# Side-chain changes in an antibody Fv against Cu-Zn superoxide dismutase

The starting design is an antibody Fv that has no reliably modelled position on its target, Cu-Zn superoxide dismutase. Every structure and binding outcome here is computed, and none is measured.

Target sequence: MAIVAIGVLCGASAAQADLTVPIAQATEHGPGKALGQITISESEYGLVFTPDIKGLKPGLHGFHVHEKPSCDPAEKDGKMTPAGGAGPHLDPDGAGKHGAPWGDGHLGDLPALYVAEDGTATHPVLAPRLNKLSQVEGHALMLHEGGDNYSDHPMKLGGGGGRFACGVVKQP

Starting design: VH: QVQLVQSGAEVKKPGASVKVSCKAFGYTFTDNIIHWVRQAPGQGLEWVGWIYPKAGGTNYAQKFQGRVTMTRDTSISTAYMELSRLRSDDTAVYYCARWGPSYDSPSGLAYWGQGTMVTVSS VL: DIQMTQSPSSVSASVGDRVTIACRASQSISRYLNWYQQRPGKAPQLLIYAASKLQSGVPSRFSGSGSGTDFTLTINSLQPEDFATYYCQQNWDMGRTFGGGTKLEIK

Co-folded model of the target and the binder:
């Protein structure tokens, strides 16, 4: 009586790997102090952005995907602007307005990030209109000094103001 | 109302230098980059460089590296472009220009000075 | 440097015609393209920025299109005051490179 042993081959997973985006301070002189990272993962309901960053002012900060893969300073409206090289909010469909992450504004308009009293941001947010990591590859992530009311009123671009922290989402 | 007013025409000999001025009105001079663009007679537009008046930082086109110097005097809201070791092919109208405002898009050069003719001849 | 190529170098047209001017970049510049009009003896004037956005005060007969490397300026229903030279300019990098120009002559 011959006993045949059946070996089980464990195949490597073909699942899409999460993106890890290093985040640094945005300055007039280029990227400054490293602040940590934001991990981007796919989910059934959209892209999830999980911050692991520190050294931020407490409160809500406007959070957006920007058009260009650069955190260098550049001219915006004639002014040398920290992380101005990232360009405007990602807007491939030409919405031309700021809105809620679930609304009809820029595709790059994300939920604001919360920074705790100790200056850390760890709470994830979900962007329901972004479904694939490829939609953010080759762009930049931006944290703004102010918050975000998901409207162009009373302040343009949700009232986020200056560009405070930035990270390039590199293509593979 | 944004306005850029340039110095008058110059006639120079080869090997000399010229310094063109651009006085700014109607906005906060230190907040905005000033671009310099030239145009030889019958030719197209050629970007020379820019200066950021707040910090004094500059960026020059490769062609002009080592011959152009851009400066400013913030007390009189004036930018300057100096071009040295002049040659006959530096004969051109020299413009200063500034970007216009935009909301959520790239911008363009919306405000131009009247131009300064610089003639280099022997 | 990003090279900007305009075509044609000149074009003759009549009042009321539709004119199209092309501009090509040597690499992708997304929508970072400006169009300028220069009338004889005058400083250039911004017509279009960000490939397709009309500058304040520019007539609606002007339009821009394109993204990436290929861009078009269109003038619908040409008017006598449109007789000028037209330049494209990239502002993707710090170099601000201009195209060679297109001279529009009215027949």
């Amino acid at each position: 009586m011959a006993i045949v042993a059946i070996g089980v081959l464990c195949g490597a997973s073909a699942a899409q790997a999460d993106l890890t985006v290093p985040i640094a301070q945005a300055t007039e002189h280029g990227p400054g102090k490293a602040l940590g990272q934001i991990t981007i993962s796919e989910s059934e309901y959209g892209l999830v952005f999980t911050p692991d960053i520190k050294g931020l002012k407490p409160g809500l900060h406007g959070f957006h995907v920007h058009e260009k893969p650069s955190c260098d300073p550049a001219e915006k409206d004639g002014k040398m602007t920290p992380a101005g090289g990232a360009g405007p909010h990602l807007d491939p469909d030409g919405a031309g307005k700021h809105g809620a992450p679930w609304g009809d504004g820029h595709l790059g308009d994300l939920p604001a990030l919360y920074v705790a009293e100790d200056g850390t941001a760890t709470h994830p947010v979900l962007a329901p209109r972004l479904n694939k990591l490829s939609q953010v590859e080759g762009h930049a992530l931006m944290l703004h000094e102010g918050g975000d009311n998901y409207s162009d009123h009373p302040m343009k671009l949700g009232g986020g103001g200056g560009r405070f922290a930035c990270g390039v989402v590199k293509q593979p | 109302q944004v306005q850029l007013v340039q110095s008058g025409a110059e006639v120079k000999k080869p090997g000399a230098s010229v310094k063109v001025s651009c006085k700014a009105f109607g906005y906060t001079f230190t907040d905005n980059i000033i671009h310099w663009v030239r145009q030889a007679p019958g030719q197209g537009l050629e970007w020379v460089g820019w200066i950021y008046p707040k910090a004094g930082g500059t960026n020059y086109a490769q062609k002009f590296q080592g011959r152009v110097t851009m400066t400013r005097d913030t007390s009189i809201s004036t930018a300057y472009m100096e071009l040295s070791r002049l040659r006959s092919d530096d004969t051109a109208v020299y413009y200063c220009a500034r970007w216009g405002p935009s909301y959520d898009s790239p911008s363009g050069l919306a405000y131009w000075g009247q131009g300064t003719m610089v003639t280099v001849s022997s | 440097d990003i090279q900007m190529t305009q075509s044609p170098s000149s074009v003759s047209a009549s009042v009321g015609d539709r004119v199209t001017i092309a501009c090509r970049a040597s690499q992708s510049i997304s929508r970072y393209l400006n169009w300028y009009q220069q009338r004889p003896g005058k400083a250039p004037q911004l017509l279009i920025y960000a490939a397709s956005k009309l500058q304040s005060g520019v007539p609606s007969r002007f339009s821009g299109s394109g993204s990436g490397t290929d861009f078009t300026l269109t003038i619908n229903s040409l008017q006598p005051e449109d007789f000028a030279t037209y330049y494209c300019q990239q502002n993707w990098d710090m170099g601000r490179t201009f195209g060679g120009g297109t001279k529009l002559e009215i027949k």

Binder residues are marked HC (heavy chain) or LC (light chain), and numbering is sequential along each chain.

## LC R31N

Does LC R31N strengthen or weaken the complex? It is predicted to weaken it. The change replaces a long, positive side chain in CDR-L1 with a short, neutral one. Neither version docks convincingly, so contacts cannot explain the difference. The start remains the best design so far.

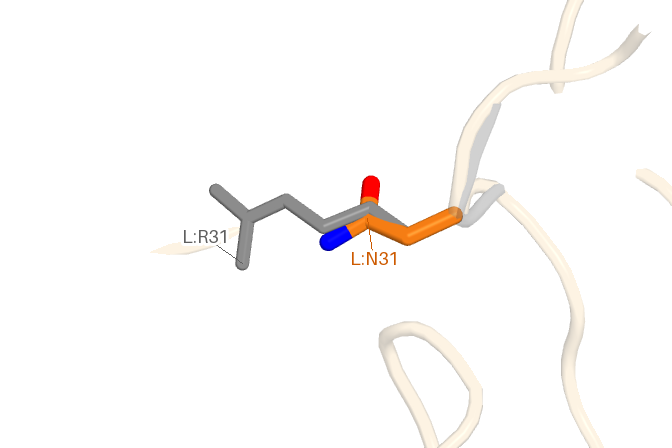
LC R31N is shown with the old binder laid onto the new pose, the old side chain gray and the new orange; target residues, blue in close-ups, are too distant to appear. Only one of the repeated predictions is pictured each time, with dashes for its possible hydrogen bonds; a bond that most other predictions lack is treated as absent in the text.

## HC S105D

Does binding drop with HC S105D? No, predicted binding climbs sharply, and the Fv now settles into a well-defined position. The new CDR-H3 aspartate only grazes target P88, too little to explain the gain. It may instead favor a useful loop shape or suit the lysine-rich site through its negative charge. The change is carried forward.

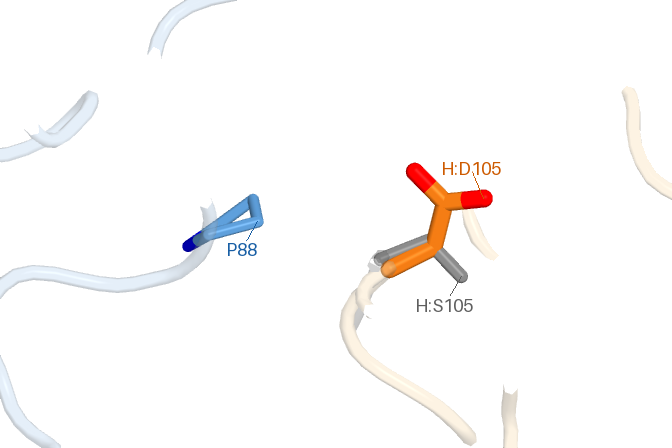
HC S105D is shown beside target P88.

## HC I33Y + LC R31K

Does HC I33Y + LC R31K leave affinity intact? No, predicted affinity falls steeply. In the best design so far, HC I33 in CDR-H1 rests against target E75 and shares a backbone hydrogen bond with target G78, while LC R31 forms a salt bridge with target E67. The candidate cannot be placed reliably, and neither change can be blamed alone. Both are dropped.

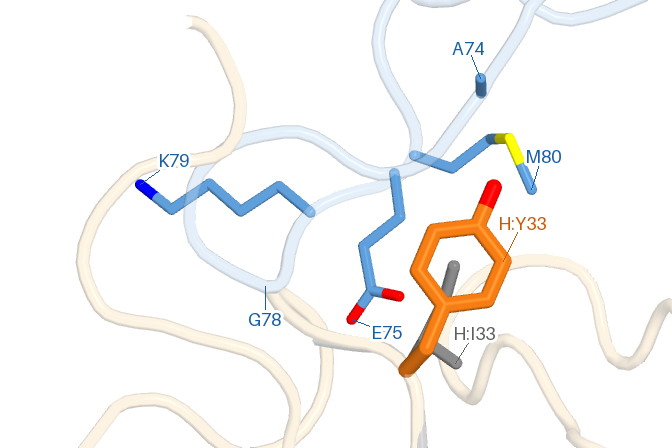
HC I33Y is overlaid on the earlier pose, near target E75, G78, K79 and M80.

## LC S30T

Is the complex stronger or weaker with LC S30T? Neither, as its computed strength is about the same. The CDR-L1 serine hydrogen-bonds to target E67, which threonine merely brushes, and HC P106 loses its packing against target P88. Both contacts appear dispensable here. Serine stays.

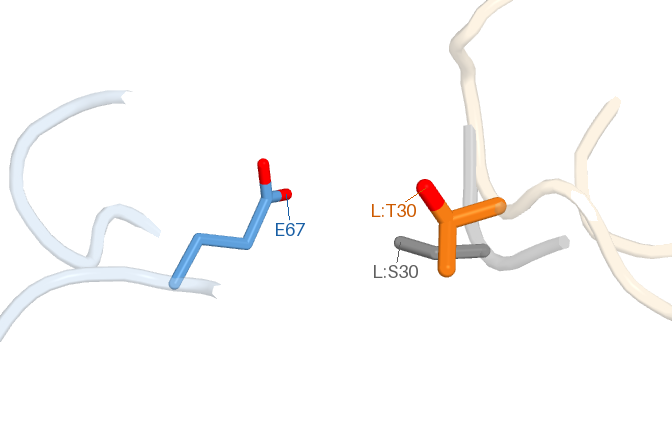
LC S30T is shown beside target E67.

## HC D104L

Does binding fall with HC D104L? Yes, predicted binding falls a long way. This CDR-H3 aspartate forms a salt bridge with target K76, hydrogen-bonds to the backbone of target H89 and lies against target P88 and L157. Leucine has a similar branched shape but can make neither polar interaction, which may be why the docking becomes uncertain. Aspartate is kept.

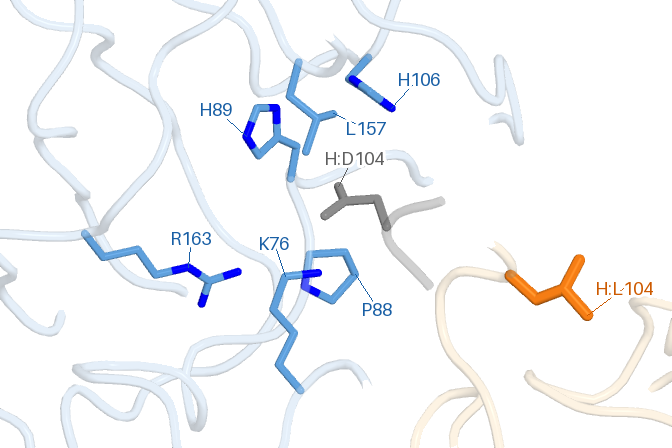
HC D104L is overlaid on the earlier pose, near target K76, P88, H89 and L157.

## HC P101I + HC Y103L

Is affinity unchanged by HC P101I + HC Y103L? No, computed affinity is much lower, and no dependable pose remains. HC P101 only skims target D77. HC Y103, by contrast, nestles among target K97, H106, D152, K156 and L157. It hydrogen-bonds to target D152 and the target H98 backbone, and its own backbone bonds to target K156.

Losing the ring and hydroxyl is a plausible cause, but removing proline could also loosen CDR-H3, and this candidate cannot separate the two. Neither change is kept.

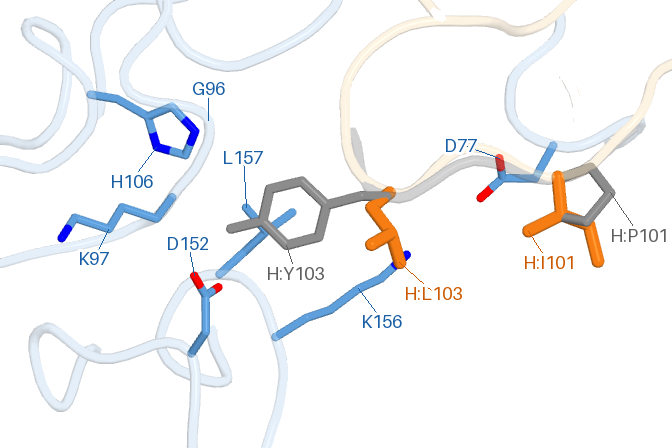
HC P101I + HC Y103L is overlaid on the earlier pose, near target D77, K97, H106, D152, K156 and L157.

## HC W99G

Does HC W99G strengthen or weaken the complex? It greatly weakens the modelled complex, leaving its arrangement uncertain. The CDR-H3 tryptophan presses against target E75. Glycine removes the side chain altogether, probably leaving a gap and a more flexible loop. The change is set aside.

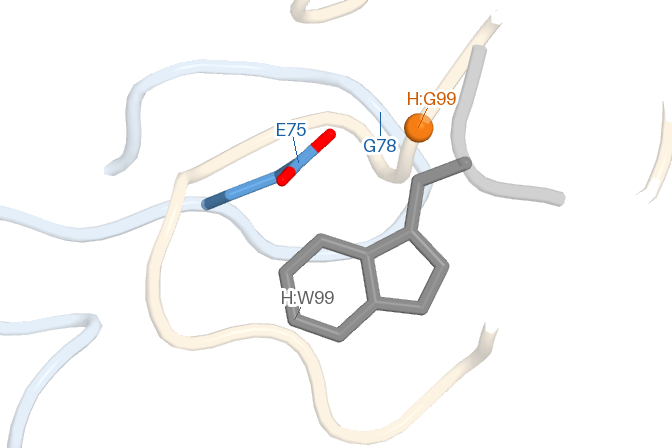
HC W99G is overlaid on the earlier pose, near target E75 and G78.

## HC I33F + HC W99L

Does binding drop with HC I33F + HC W99L? No, it is predicted to rise. HC F33 keeps isoleucine's contacts with target E75 and G78 and also reaches target K79 and M80. HC L99 still lies against target E75 and adds target G78. Elsewhere, packing is lost between HC D31 and target K79, HC W50 and target M80, and HC P106 and target P88.

Enlarging one side chain while shrinking the other may fit this surface better, though neither change can be credited alone. Both are carried forward.

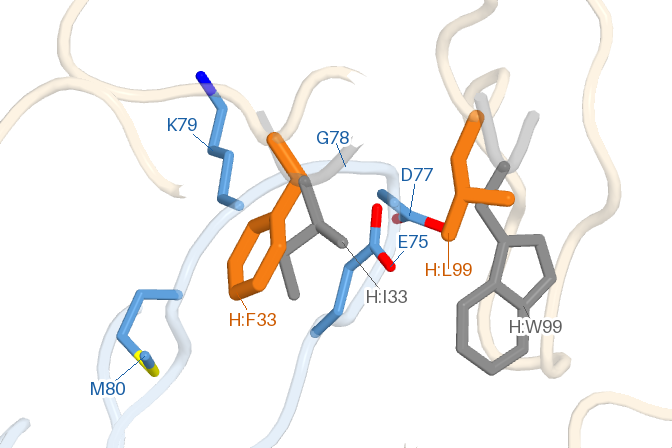
HC I33F + HC W99L is shown with target E75, D77, G78, K79 and M80.

## HC S102D

Does HC S102D leave affinity intact? No, predicted affinity drops. The CDR-H3 serine hydrogen-bonds to target D77 through its hydroxyl, and to target D77 and K156 through its backbone. Aspartate retains only the backbone bond to target D77. The lost bonds may outweigh a salt bridge gained between LC R31 and target E67. Serine stays.

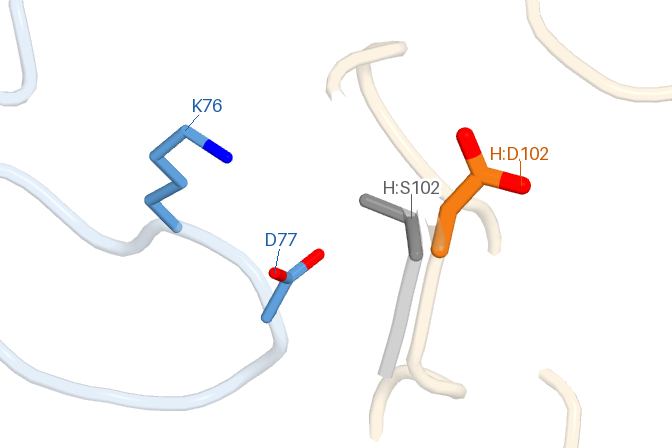
HC S102D is shown with target K76 and D77.

## HC N32Y

Is the complex stronger or weaker with HC N32Y? It is predicted to be stronger. The CDR-H1 asparagine sits against target G78, while tyrosine covers target K79 as well. An aromatic ring suits the long hydrocarbon portion of lysine, which may more than repay the loss of a salt bridge between HC K54 and target E28. This becomes the best design so far.

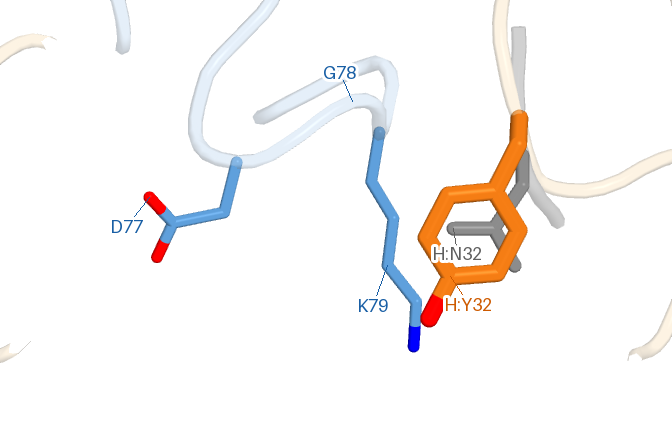
HC N32Y is shown with target D77, G78 and K79.

## LC R96F

Does binding fall with LC R96F? No, computed binding holds roughly steady. The CDR-L3 arginine forms a salt bridge with target E75, which phenylalanine hardly reaches. LC Y32 also loses its hydrogen bond to target E67, while the HC D104 backbone gains one to target K76. The bridge may be worth little overall, or its loss may be offset. Arginine stays.

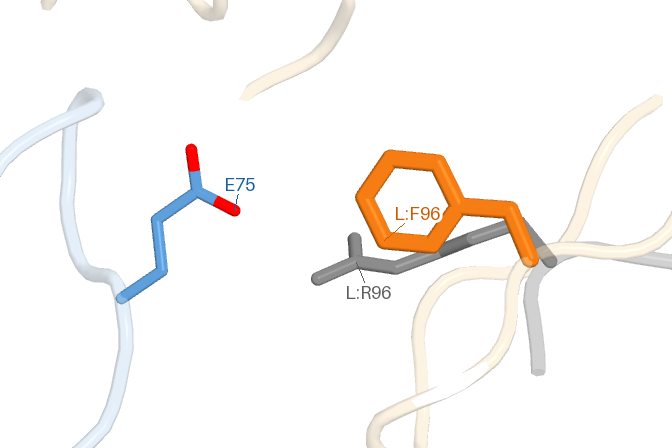
LC R96F is shown beside target E75.

## HC S102D with HC Y32 present

Does HC S102D leave affinity intact in this setting? Yes, predicted affinity is about the same. Serine's side-chain bond to target D77 is lost again, but the backbone bonds to target D77 and K156 both survive, and the HC D104 backbone gains one to target K76. The cost of aspartate therefore seems to depend on how the surrounding backbone sits. The change is not adopted.

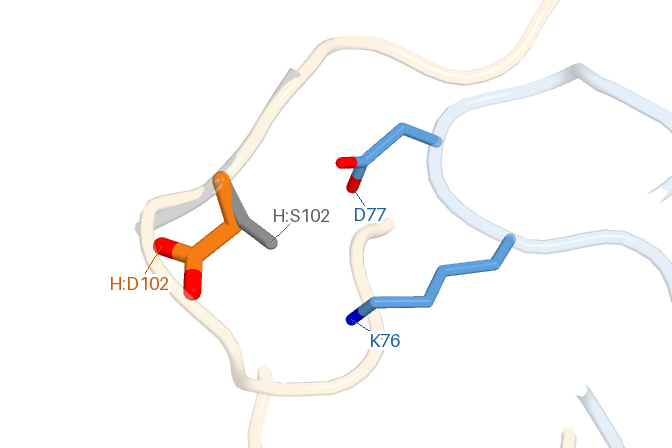
HC S102D is shown next to target K76 and D77.

## HC H35R

Does HC H35R strengthen or weaken the complex? It weakens the modelled complex severely. The CDR-H1 histidine both lies against target E75 and hydrogen-bonds to it. Arginine forms a salt bridge instead, and HC D31 gains contact with target K79. The longer side chain may fit poorly, or its charge may be unwelcome where LC R96 already pairs with the same glutamate. Histidine is kept.

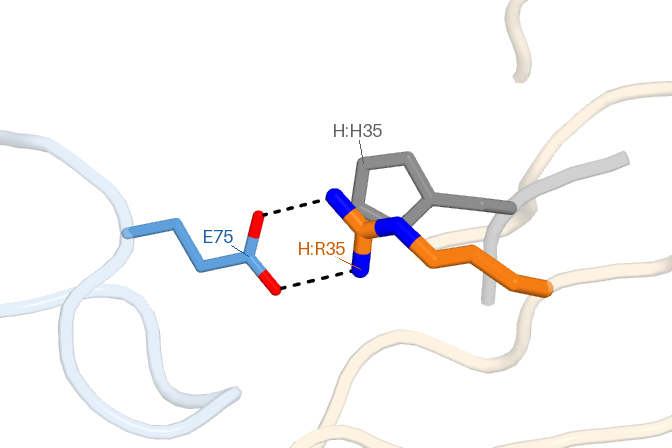
HC H35R is shown beside target E75.

## HC G100A

Does binding drop with HC G100A? No, it is predicted to stay about level. Both glycine and alanine make only glancing contact with target D77, so CDR-H3 seems to have room for a methyl group. HC P101 gains packing against target D77, and HC D104 a backbone bond to target K76. Target E67 trades its hydrogen bond with LC S30 for a salt bridge with LC R31. Glycine stays.

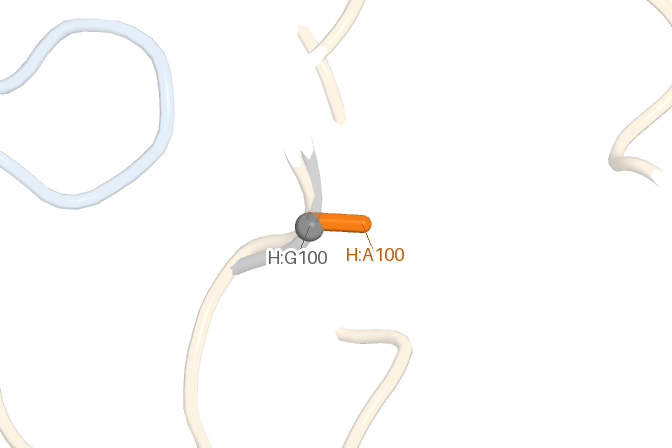
HC G100A is shown with no target residue near enough to draw.

## HC F33N + HC S102G

Is affinity unchanged by HC F33N + HC S102G? No, predicted affinity drops heavily. HC N33 still touches target E75 and M80 and adds a hydrogen bond to that glutamate, but loses the target K79 contact and the backbone bond to target G78. HC G102 keeps only its backbone bond to target D77.

HC Y103 also loses its hold on target K97, H98 and H106, while HC D31 bonds to target M80, and HC Y52 and HC K54 to target E28. This suggests a shift across the interface that cannot be assigned to either change alone. Both are dropped.

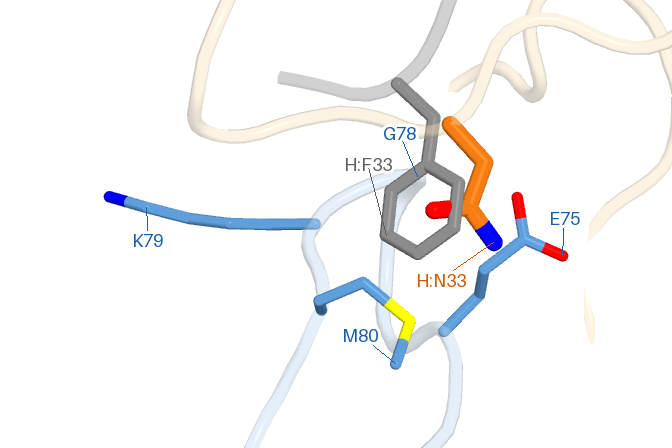
HC F33N is shown with target E75, G78, K79 and M80.

## HC N32Y + HC I33F + HC W99L + HC S105D

Which design comes out best overall? The one with these four changes, which has a confidently modelled interface and is predicted to bind far better than the start.

Final design: VH: QVQLVQSGAEVKKPGASVKVSCKAFGYTFTDYFIHWVRQAPGQGLEWVGWIYPKAGGTNYAQKFQGRVTMTRDTSISTAYMELSRLRSDDTAVYYCARLGPSYDDPSGLAYWGQGTMVTVSS VL: DIQMTQSPSSVSASVGDRVTIACRASQSISRYLNWYQQRPGKAPQLLIYAASKLQSGVPSRFSGSGSGTDFTLTINSLQPEDFATYYCQQNWDMGRTFGGGTKLEIK

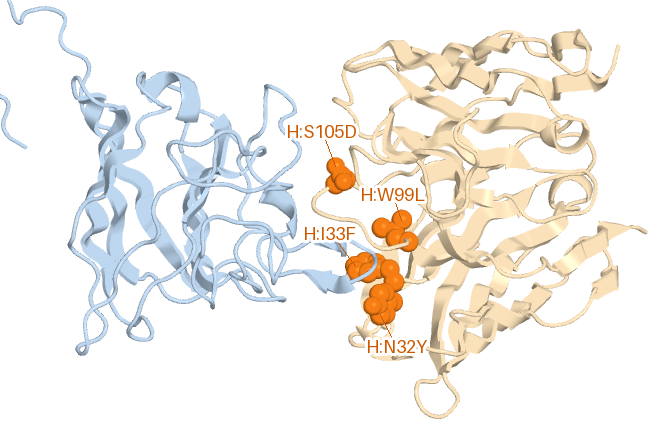
The whole final complex is shown with the target pale blue, the binder pale orange and side chains that differ from the start as orange spheres.

What does this target want from a binder? Along target E75 to M80, the predictions favor close packing: tyrosine at HC 32, phenylalanine at HC 33 paired with leucine at HC 99, and a hydrogen-bonding histidine at HC 35. HC Y52 adds contact with target M80.

In CDR-H3, they favor a small hydroxyl side chain at HC 102 for target D77, tyrosine at HC 103 for combined packing and hydrogen bonding, and aspartate at HC 104 for the target H89 backbone. Aspartate at HC 105 matters greatly despite little direct contact. LC 30, LC 96 and HC 100 tolerate the changes tried, without clear gain.

The predictions argue against leucine at HC 104, glycine at HC 99, arginine at HC 35 and, in the starting design, asparagine at LC 31. Tyrosine or asparagine at HC 33 and leucine at HC 103 are suspect, though each appears only alongside another change. Around target E75, fit seems to count for more than an added salt bridge.